The target was a DeoR family transcriptional regulator from Flavonifractor.

Target sequence: MPPSERRSEILRLLCKRRHETAINLATEFGVSERTIRNDLVILSCYYPIQVTWGRYGGVAHLPEWFHLENRMLSPKQEILLQKLKTALDGEELQVMNSILAQFALYWEYR

Starting minibinder sequence: SGDSPADRARRERRANLVFNIFAGITEPVAKRHGLSIRQRRQLIAAATRLLNRIAAGKLTPEQAGRRFVREIRRVVAQ

Co-folded model of the target and the binder:
């Protein structure tokens, strides 16, 4: 299984289980614990996955409030983003406006 | 407080919504400034801590947004 596909499956498992050990994931995917820890590091760049070191080679946790969803903005998401934007200025405001233009455009056609 | 299942569910949906926005901001910022894997994890971890507080009813989205913008500025300036 390619690493990108394995990482997607780890994420799907965490969305269901909310916590899992590196040892168990290594067994399920037939890879080393070091490989799983590297996968969790990469996933931690994008998702609210928290890893605690120690028993079982480390434990990955995903908050109960997080659900894997479509990345296009809903009307409610756009409204909230507009409120948050009022606290931004300079470059960060420009970045926020770019994100709104990209993601809000797709939502408007629904 | 806010212990009803309905109130908890609303706060959790709100936290998930705000996280999607913060994570969406992180990617173009990270690409623009060439942020390392460590720096990207730092931003996502900060977002996660803020959103845990929103889900618990201890922080508003506006407060979280201001704190996250400050964290972005701090990490980018490194």
């Amino acid at each position: 299984m390619p690493p990108s596909e394995r990482r997607s499956e780890i994420l799907r498992l965490l969305c269901k289980r909310r916590h899992e050990t590196a040892i168990n994931l290594a067994t399920e995917f037939g890879v080393s614990e070091r490989t799983i820890r590297n996968d969790l590091v990469i996933l931690s760049c994008y998702y609210p996955i928290q890893v605690t070191w120690g028993r079982y080679g480390g434990v990955a946790h995903l908050p109960e409030w997080f659900h894997l969803e479509n990345r296009m903005l809903s009307p409610k998401q756009e409204i909230l983003l507009q409120k948050l934007k009022t606290a931004l200025d300079g470059e960060e405001l420009q970045v926020m406006n770019s994100i709104l233009a990209q993601f809000a455009l797709y939502w408007e056609y629904r | 407080s806010g212990d009803s299942p309905a109130d908890r569910a609303r706060r959790e949906r709100r936290a998930n919504l705000v996280f999607n926005i913060f994570a969406g901001i992180t990617e173009p910022v990270a690409k623009r400034h060439g942020l390392s894997i460590r720096q990207r994890r730092q931003l996502i971890a900060a977002a996660t801590r803020l959103l845990n507080r929103i889900a618990a009813g201890k922080l508003t989205p506006e407060q979280a947004g201001r704190r996250f913008v400050r964290e972005i500025r701090r990490v980018v300036a490194q």

All structures and binding outcomes described here were computed by a predictive model, and none was measured in an experiment.

The first mutant, p.Arg40Lys, was predicted to be neutral, and the starting design remained the incumbent. Arg40, in the binder's second helix, had only grazed target Cys45 and Tyr46, whereas lysine rested against Cys45. Both side chains are long and positively charged, which may explain why the closer contact mattered little.

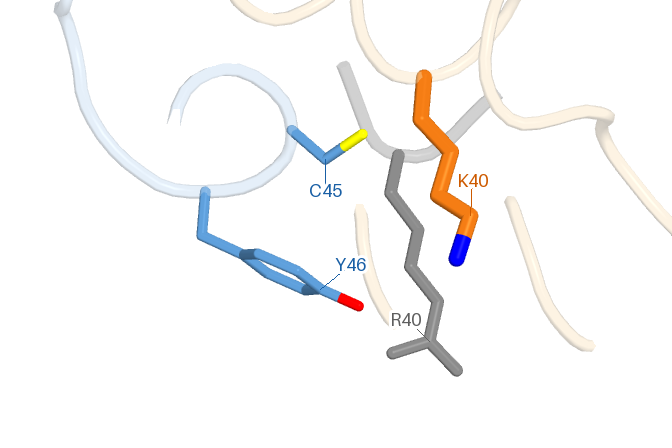
The p.Arg40Lys change, with the old side chain in gray, the new one in orange, and target Cys45 and Tyr46 in blue. These views use one predicted model apiece and draw its polar contacts as dashes; the description keeps to bonds found in a majority of the models.

Predicted affinity decreased with p.Arg32Ile + p.Thr48Asn + p.Arg73His. In the incumbent, Arg32 of the first helix formed a salt bridge with target Glu91, Arg73 of the third paired with target Asp89 and Glu92, and Thr48 of the second lay against target Pro48 and Gln50. The mutant could not be placed reliably on the target. Losing positive charge opposite acidic residues was a plausible cost, but it could not be separated from the loss of threonine.

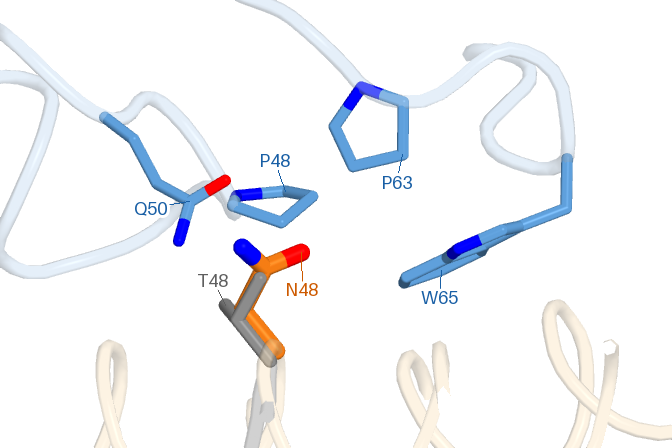
The p.Thr48Asn change laid onto the incumbent's pose, beside target Pro48, Gln50, Pro63 and Trp65.

The combination p.Asn16Val + p.Phe19Leu + p.His33Lys, all in the first helix, was predicted to be deleterious. Binder Asn16 had touched target Trp65 and Phe66 and hydrogen-bonded to the backbone of His67. Binder Phe19 had nestled among target Tyr47, Pro48, Trp65 and Phe66, while binder His33 scarcely reached target Glu91. Valine has no polar group and leucine no aromatic ring, so either might have suited this patch less well, although the mutant's own contacts were uncertain.

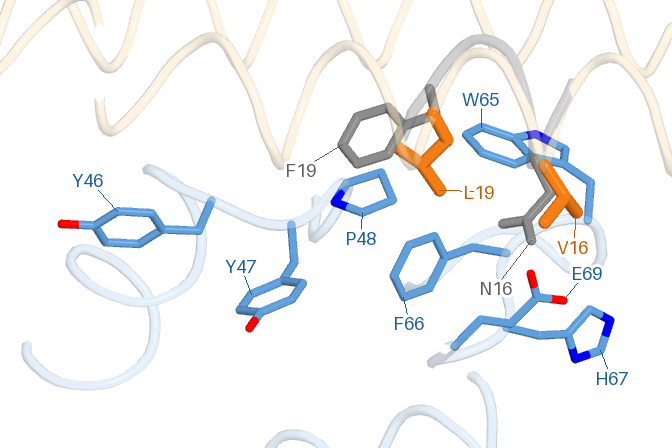
The p.Phe19Leu and p.Asn16Val changes on the incumbent's pose, near target Tyr47, Pro48, Trp65, Phe66 and His67.

For p.Phe19Ala + p.Leu51Phe + p.Glu62Asp, the predicted effect was damaging. Alanine removed the binder's ring from the same aromatic patch, and phenylalanine added bulk where Leu51, in the second helix, had met target Trp65. Binder Glu62, in the third helix, had made only glancing contact with target Lys83 and Leu84. No dependable pose emerged, and the loss could not be assigned to any one change.

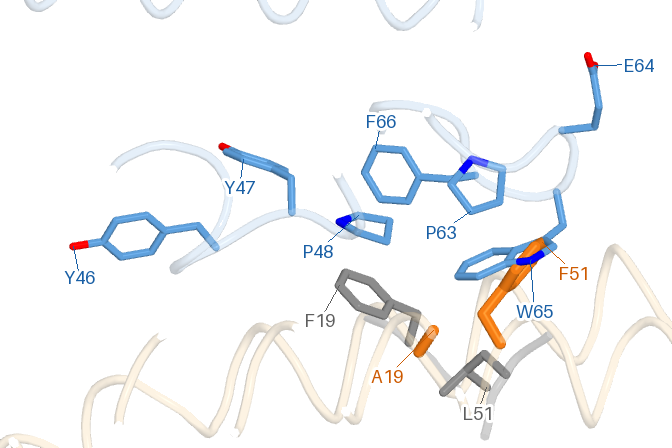
The p.Phe19Ala and p.Leu51Phe changes on the incumbent's pose, with target Tyr47, Pro48, Trp65 and Phe66.

The change p.His33Tyr was predicted to be tolerated, but was not kept. The binder's histidine had been at the fringe of the interface near target Glu91, so there was probably little to lose. Where the tyrosine lay against the target remained unclear.

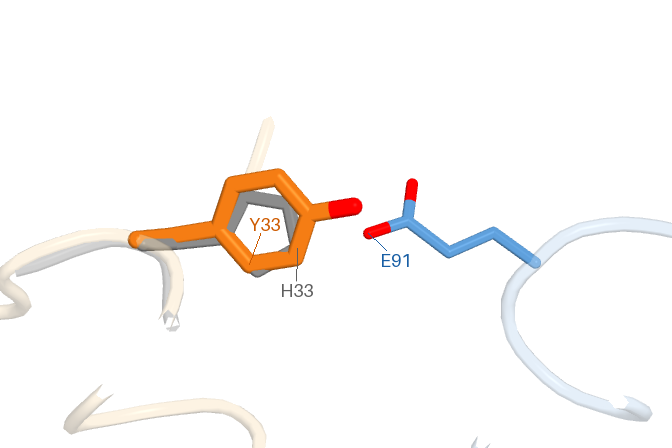
The p.His33Tyr change laid onto the incumbent's pose, near target Glu91.

With p.Arg40Met, predicted affinity stayed about level and the incumbent stood. Methionine preserved a long, flexible side chain while removing the charge. Although its placement was uncertain, the result suggested that the binder did not need a positive charge near target Cys45 and Tyr46.

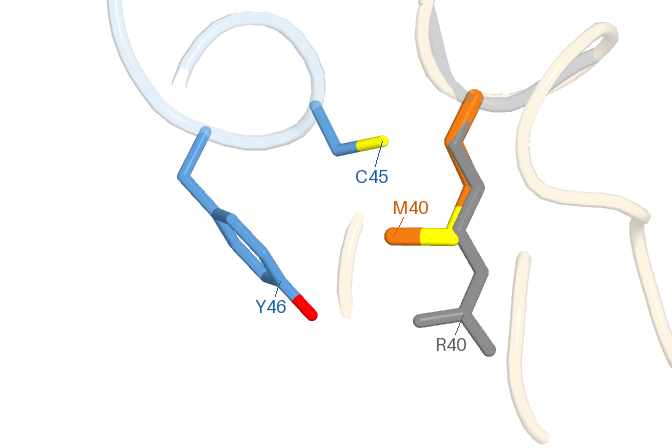
The p.Arg40Met change on the incumbent's pose, beside target Cys45 and Tyr46.

At the same position, p.Arg40Asn was predicted to be deleterious. No trustworthy pose was available to show why. Since lysine and methionine had both substituted for arginine, a reasonable inference was that this binder position needed a long aliphatic stretch, which the short, polar asparagine lacks.

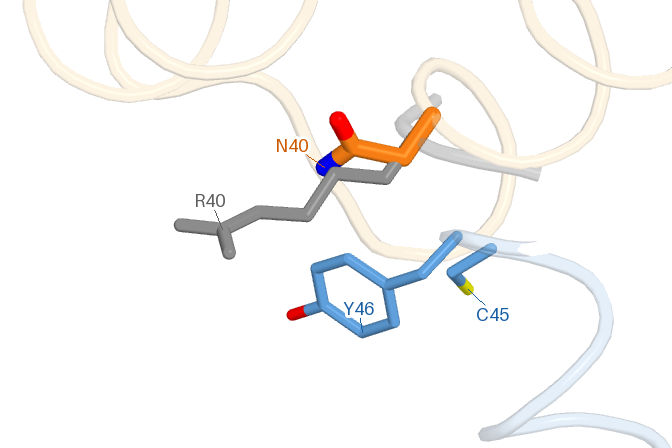
The p.Arg40Asn change, with target Cys45 and Tyr46.

The mutant p.Leu51Ala was predicted to be strongly beneficial and became the incumbent. Leucine had pressed against target Trp65, and alanine kept that contact with only a methyl group. The unchanged partner did not by itself explain so large a gain. Possibly leucine had crowded the broad indole ring, and the smaller residue let it settle more comfortably against the binder's second helix.

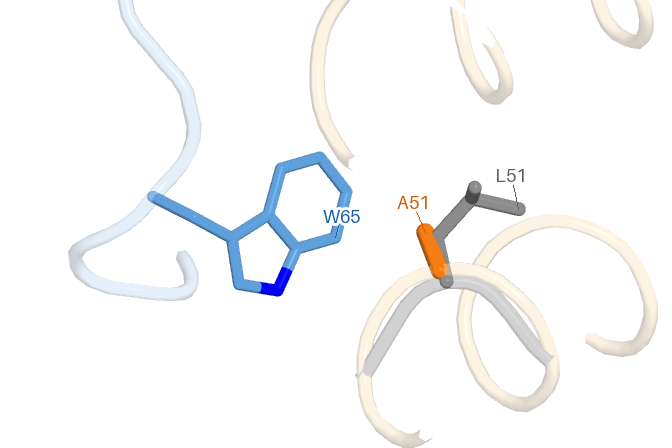
The p.Leu51Ala change beside target Trp65, with the old binder laid onto the new pose.

Predicted affinity increased with p.Glu27Gln + p.Lys31Glu + p.Arg40Lys, and all three changes were carried forward alongside Ala51. Glu27, in the binder's first helix, had merely brushed target Tyr46. In a shifted pose, glutamine lay against that ring and hydrogen-bonded to the backbone of target Cys45. An amide can donate a hydrogen bond where a carboxylate cannot, which offered one explanation. Binder Lys40 also closed onto target Cys45, while binder position 31 had no lasting contact before or after. This mutant alone could not apportion the credit.

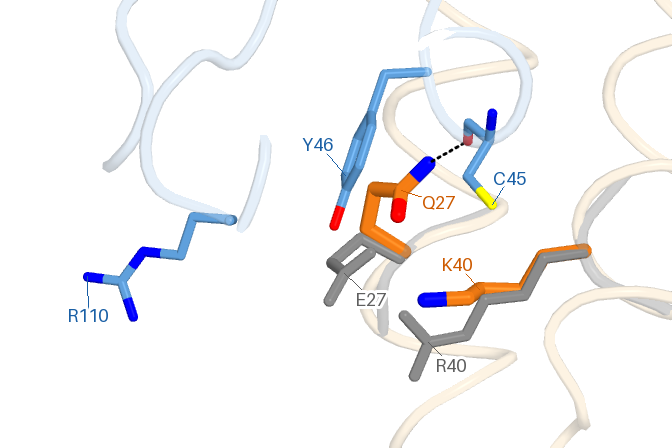
The p.Glu27Gln and p.Arg40Lys changes near target Cys45, Tyr46 and Arg110, with the old binder laid onto the new pose.

The combination p.Phe19Trp + p.Asn20Met + p.Ile25Glu was predicted to be severely damaging. Tryptophan retained the phenylalanine's partners and added target Tyr46, while methionine exchanged a faint contact with target Phe66 for packing against Arg71. Binder position 25 had no stable partner in either design. However, the binder moved, and its Gln27 and Lys40 lost their hold on target Cys45 and Tyr46. The new contacts may therefore have come at the expense of more useful ones.

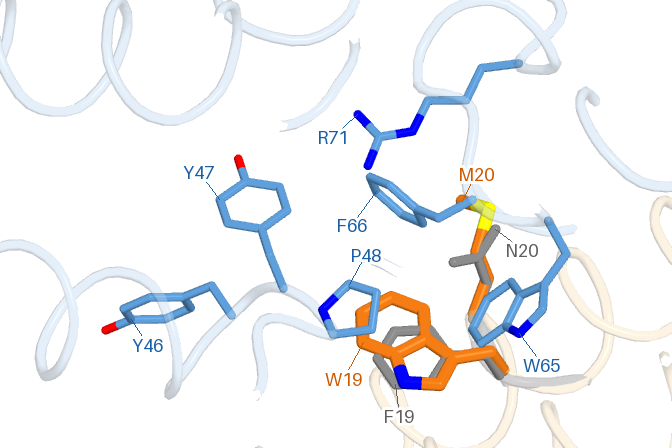
The p.Phe19Trp and p.Asn20Met changes among target Tyr46, Tyr47, Trp65, Phe66 and Arg71, with the old binder laid onto the new pose.

Predicted affinity decreased sharply with p.Asn16Tyr + p.Ile25Gln + p.Ala51Phe. Tyrosine kept the asparagine's contacts, including the bond to the backbone of target His67, and binder position 25 remained without a regular partner. Phenylalanine still touched target Trp65, but the binder adopted a different pose. Renewed crowding at binder position 51 would fit the earlier gain from alanine, though this change was not tested alone.

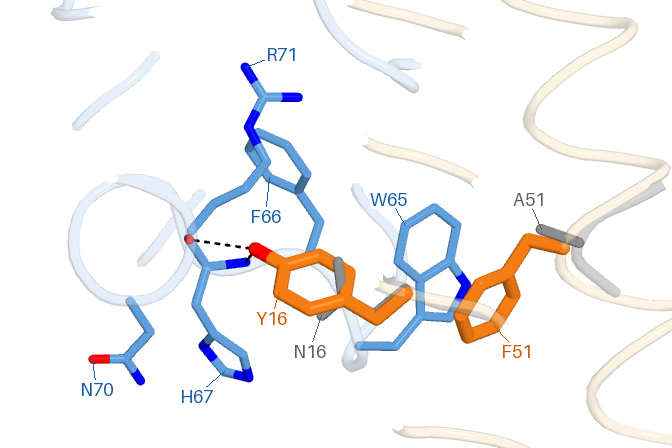
The p.Asn16Tyr and p.Ala51Phe changes near target Trp65, Phe66 and His67, with the old binder laid onto the new pose.

The mutant p.Ala15Trp + p.Asn52Leu + p.Val69Ser was predicted to be highly deleterious. In the incumbent, Ala15 sat against target Trp65, Asn52 hydrogen-bonded to it, and Val69 in the third helix touched target Leu93. The mutant's arrangement could not be established. Added bulk beside the target's tryptophan, removal of its polar partner and loss of hydrophobic packing were all possible causes.

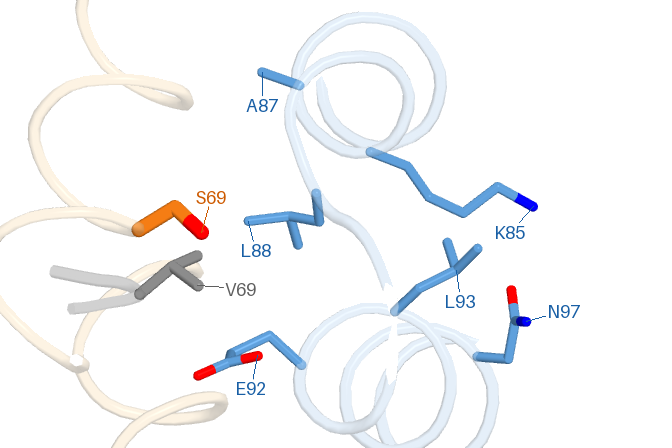
The p.Val69Ser change, with target Ala87, Leu88, Glu92 and Leu93.

A decrease in predicted affinity followed p.Arg41Phe. From the binder's second helix, arginine had stretched across target Val41, Ser44 and Cys45, whereas phenylalanine reached only Ser44 as the pose shifted. The rigid ring apparently could not follow this helical surface as the flexible chain had.

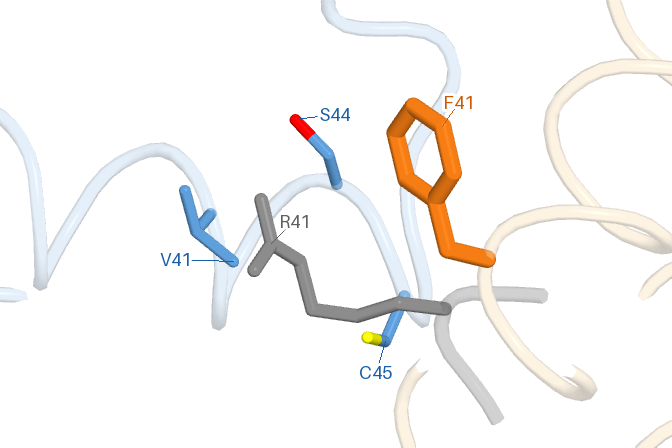
The p.Arg41Phe change opposite target Val41, Ser44 and Cys45.

Together, p.Ala23Gln + p.Ile25Gly + p.Lys40Arg were predicted to be damaging. Binder Ala23 had hardly reached target Tyr46, but glutamine leaned on it and bonded to its backbone. Glycine skimmed target Ile99 and Phe103, and arginine maintained the contact with target Cys45. The shifted pose also brought binder Pro28 to target Gln102 and binder Glu62 to target Leu84, yet broke the bond from binder Gln27 to target Cys45. That loss, or glycine's tendency to loosen a helix, may have outweighed the additions.

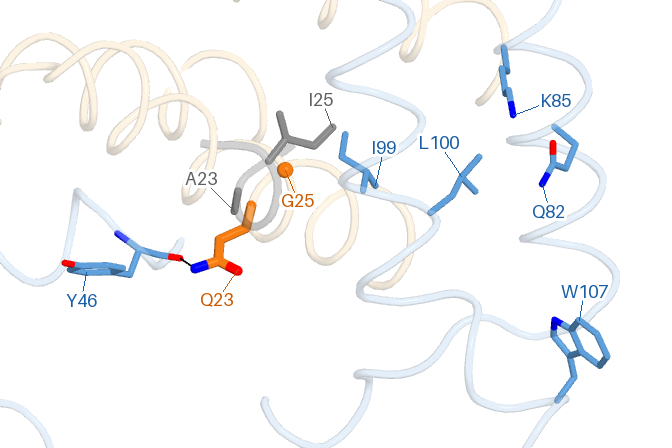
The p.Ile25Gly and p.Ala23Gln changes, with target residues including Tyr46, Ile99 and Leu100.

The reversion p.Gln27Glu was predicted to be deleterious. Glutamate still lay against target Tyr46 but lacked the hydrogen bond to the backbone of target Cys45. The pose shifted, and a new bond from binder Asn20 to the backbone of target Asn70 evidently did not compensate. This isolated change supported the inference that the amide of Gln27 had contributed to the earlier gain.

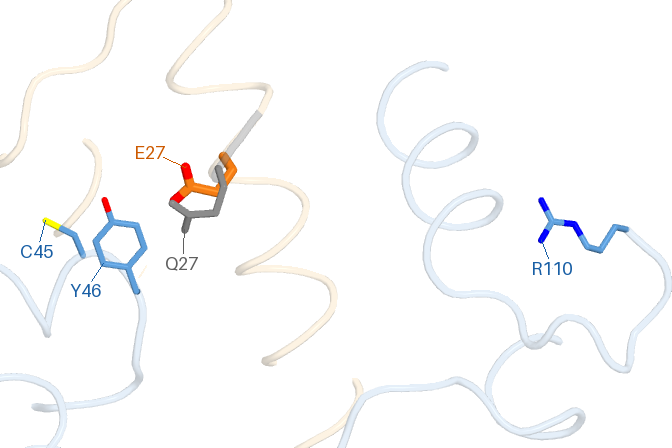
The p.Gln27Glu change beside target Cys45, Tyr46 and Arg110.

With p.Glu12Arg + p.Gln27Glu + p.Gly65Ala, predicted affinity decreased. Binder position 12 stayed against target Trp65 despite the charge reversal, and binder position 65 traded a marginal contact with target Asn97 for one with Leu84 as the pose moved. Glutamate again forfeited the backbone bond to target Cys45, which might have sufficed to explain the result.

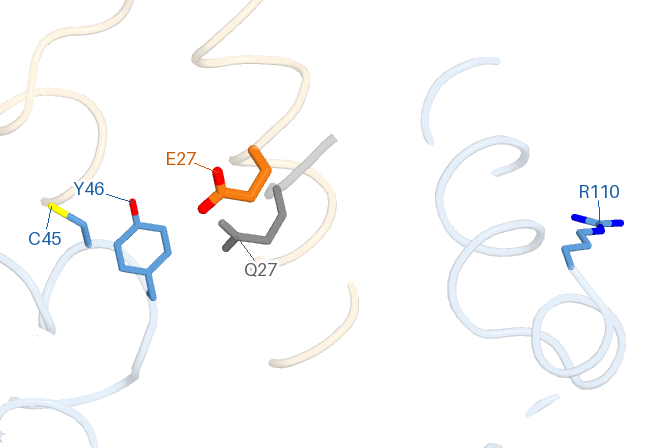
The p.Gln27Glu change within the triple mutant, with target Cys45, Tyr46 and Arg110.

The change p.Asn16Gln was predicted to be neutral and was not adopted. The longer amide preserved the contacts with target Trp65 and Phe66 and the bond to the His67 backbone, and it extended its packing to target His67 and Asn70. With a shift in pose, binder Asn20 also bonded to the backbone of target Asn70. These extra contacts brought no evident advantage.

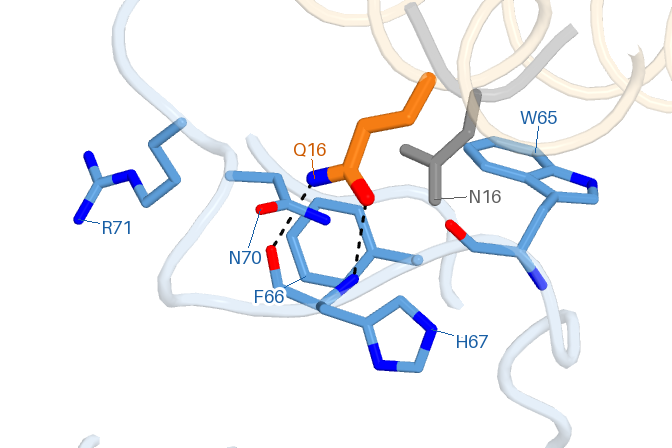
The p.Asn16Gln change among target Trp65, Phe66, His67 and Asn70.

For p.Asn16Ile, the predicted effect was damaging. The binder shifted, and isoleucine touched only target Trp65, giving up Phe66 and the bond to the His67 backbone. A branched, nonpolar side chain seemed poorly suited to a site that combined aromatic rings with exposed backbone, in keeping with the earlier mutant that carried valine here.

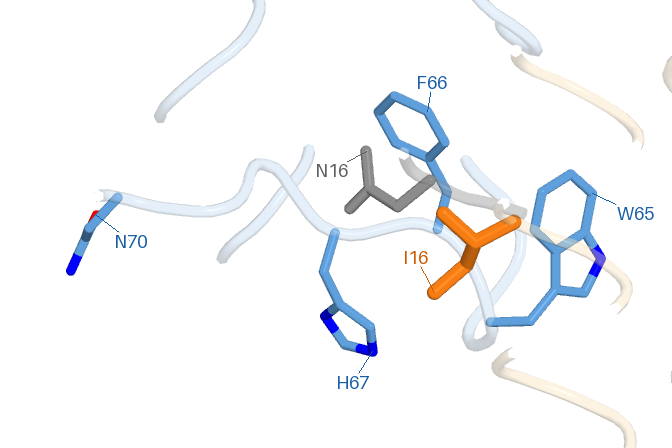
The p.Asn16Ile change near target Trp65, Phe66, His67 and Asn70.

The combination p.Glu12Pro + p.Pro28Leu + p.Asn52Thr was predicted to be advantageous and replaced the incumbent. Pro28, in the binder's first helix, had lacked a consistent partner, whereas leucine reached target Ile99 in a shifted pose. Binder Pro12 kept the packing against target Trp65, and binder Thr52 kept the hydrogen bond to it. The new hydrophobic contact, or leucine's greater affinity for helical structure, might have helped, but no change was examined alone.

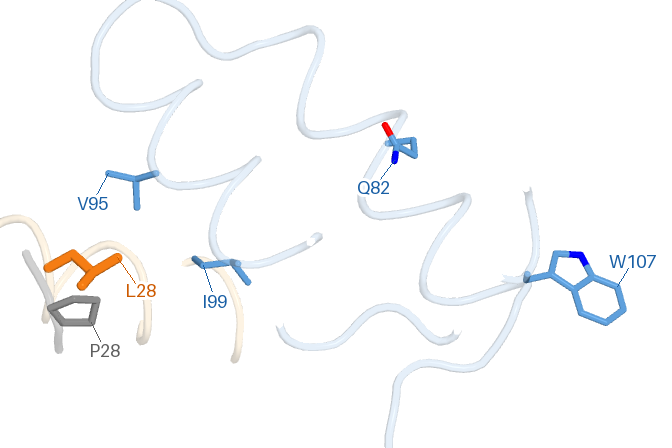
The p.Pro28Leu change, with target Gln82, Val95, Ile99 and Trp107.

This mutant was the best design overall, with predicted binding far better than at the start. It carried p.Glu12Pro + p.Glu27Gln + p.Pro28Leu + p.Lys31Glu + p.Arg40Lys + p.Leu51Ala + p.Asn52Thr, and its interface was modelled with confidence.

Final sequence: SGDSPADRARRPRRANLVFNIFAGITQLVAERHGLSIRQKRQLIAAATRLATRIAAGKLTPEQAGRRFVREIRRVVAQ

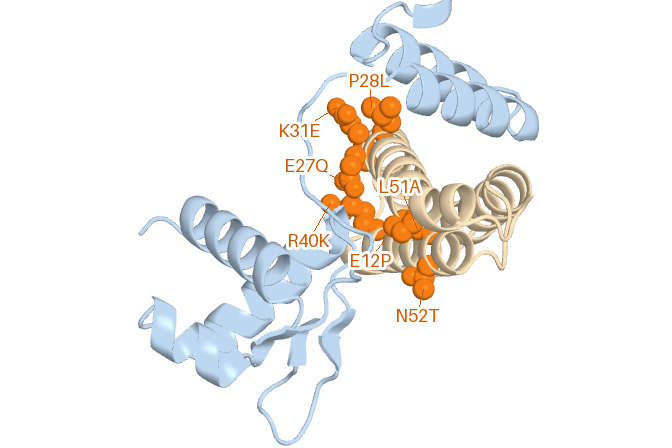
The whole final complex, with the target in pale blue, the binder in pale orange, and side chains that differ from the start as orange spheres.

The predictions favored a binder that surrounded target Trp65 without crowding it. Alanine at binder position 51 gave the clearest gain, in a site completed by Pro12, Ala15, Ala55 and a hydrogen-bonding asparagine or threonine at 52. Nearby, they favored an amide at binder position 16 for the backbone of target His67. Binder Phe19 filled the adjoining aromatic patch, and every mutant replacing it fared worse, though always with other changes present.

Around target Cys45 and Tyr46, the predictions favored glutamine at binder position 27, a long side chain at 40 and arginine at 41. Binder Leu17, Ile21, Leu28 and Val69 supplied hydrophobic contacts to target Leu80, Leu81, Ile99 and Leu88 respectively, although their individual worth was untested. The predictions disfavored bulk at binder position 51, isoleucine at 16, glutamate at 27, asparagine at 40 and phenylalanine at 41, as well as mutants that gained contacts while surrendering the backbone hydrogen bond to target Cys45.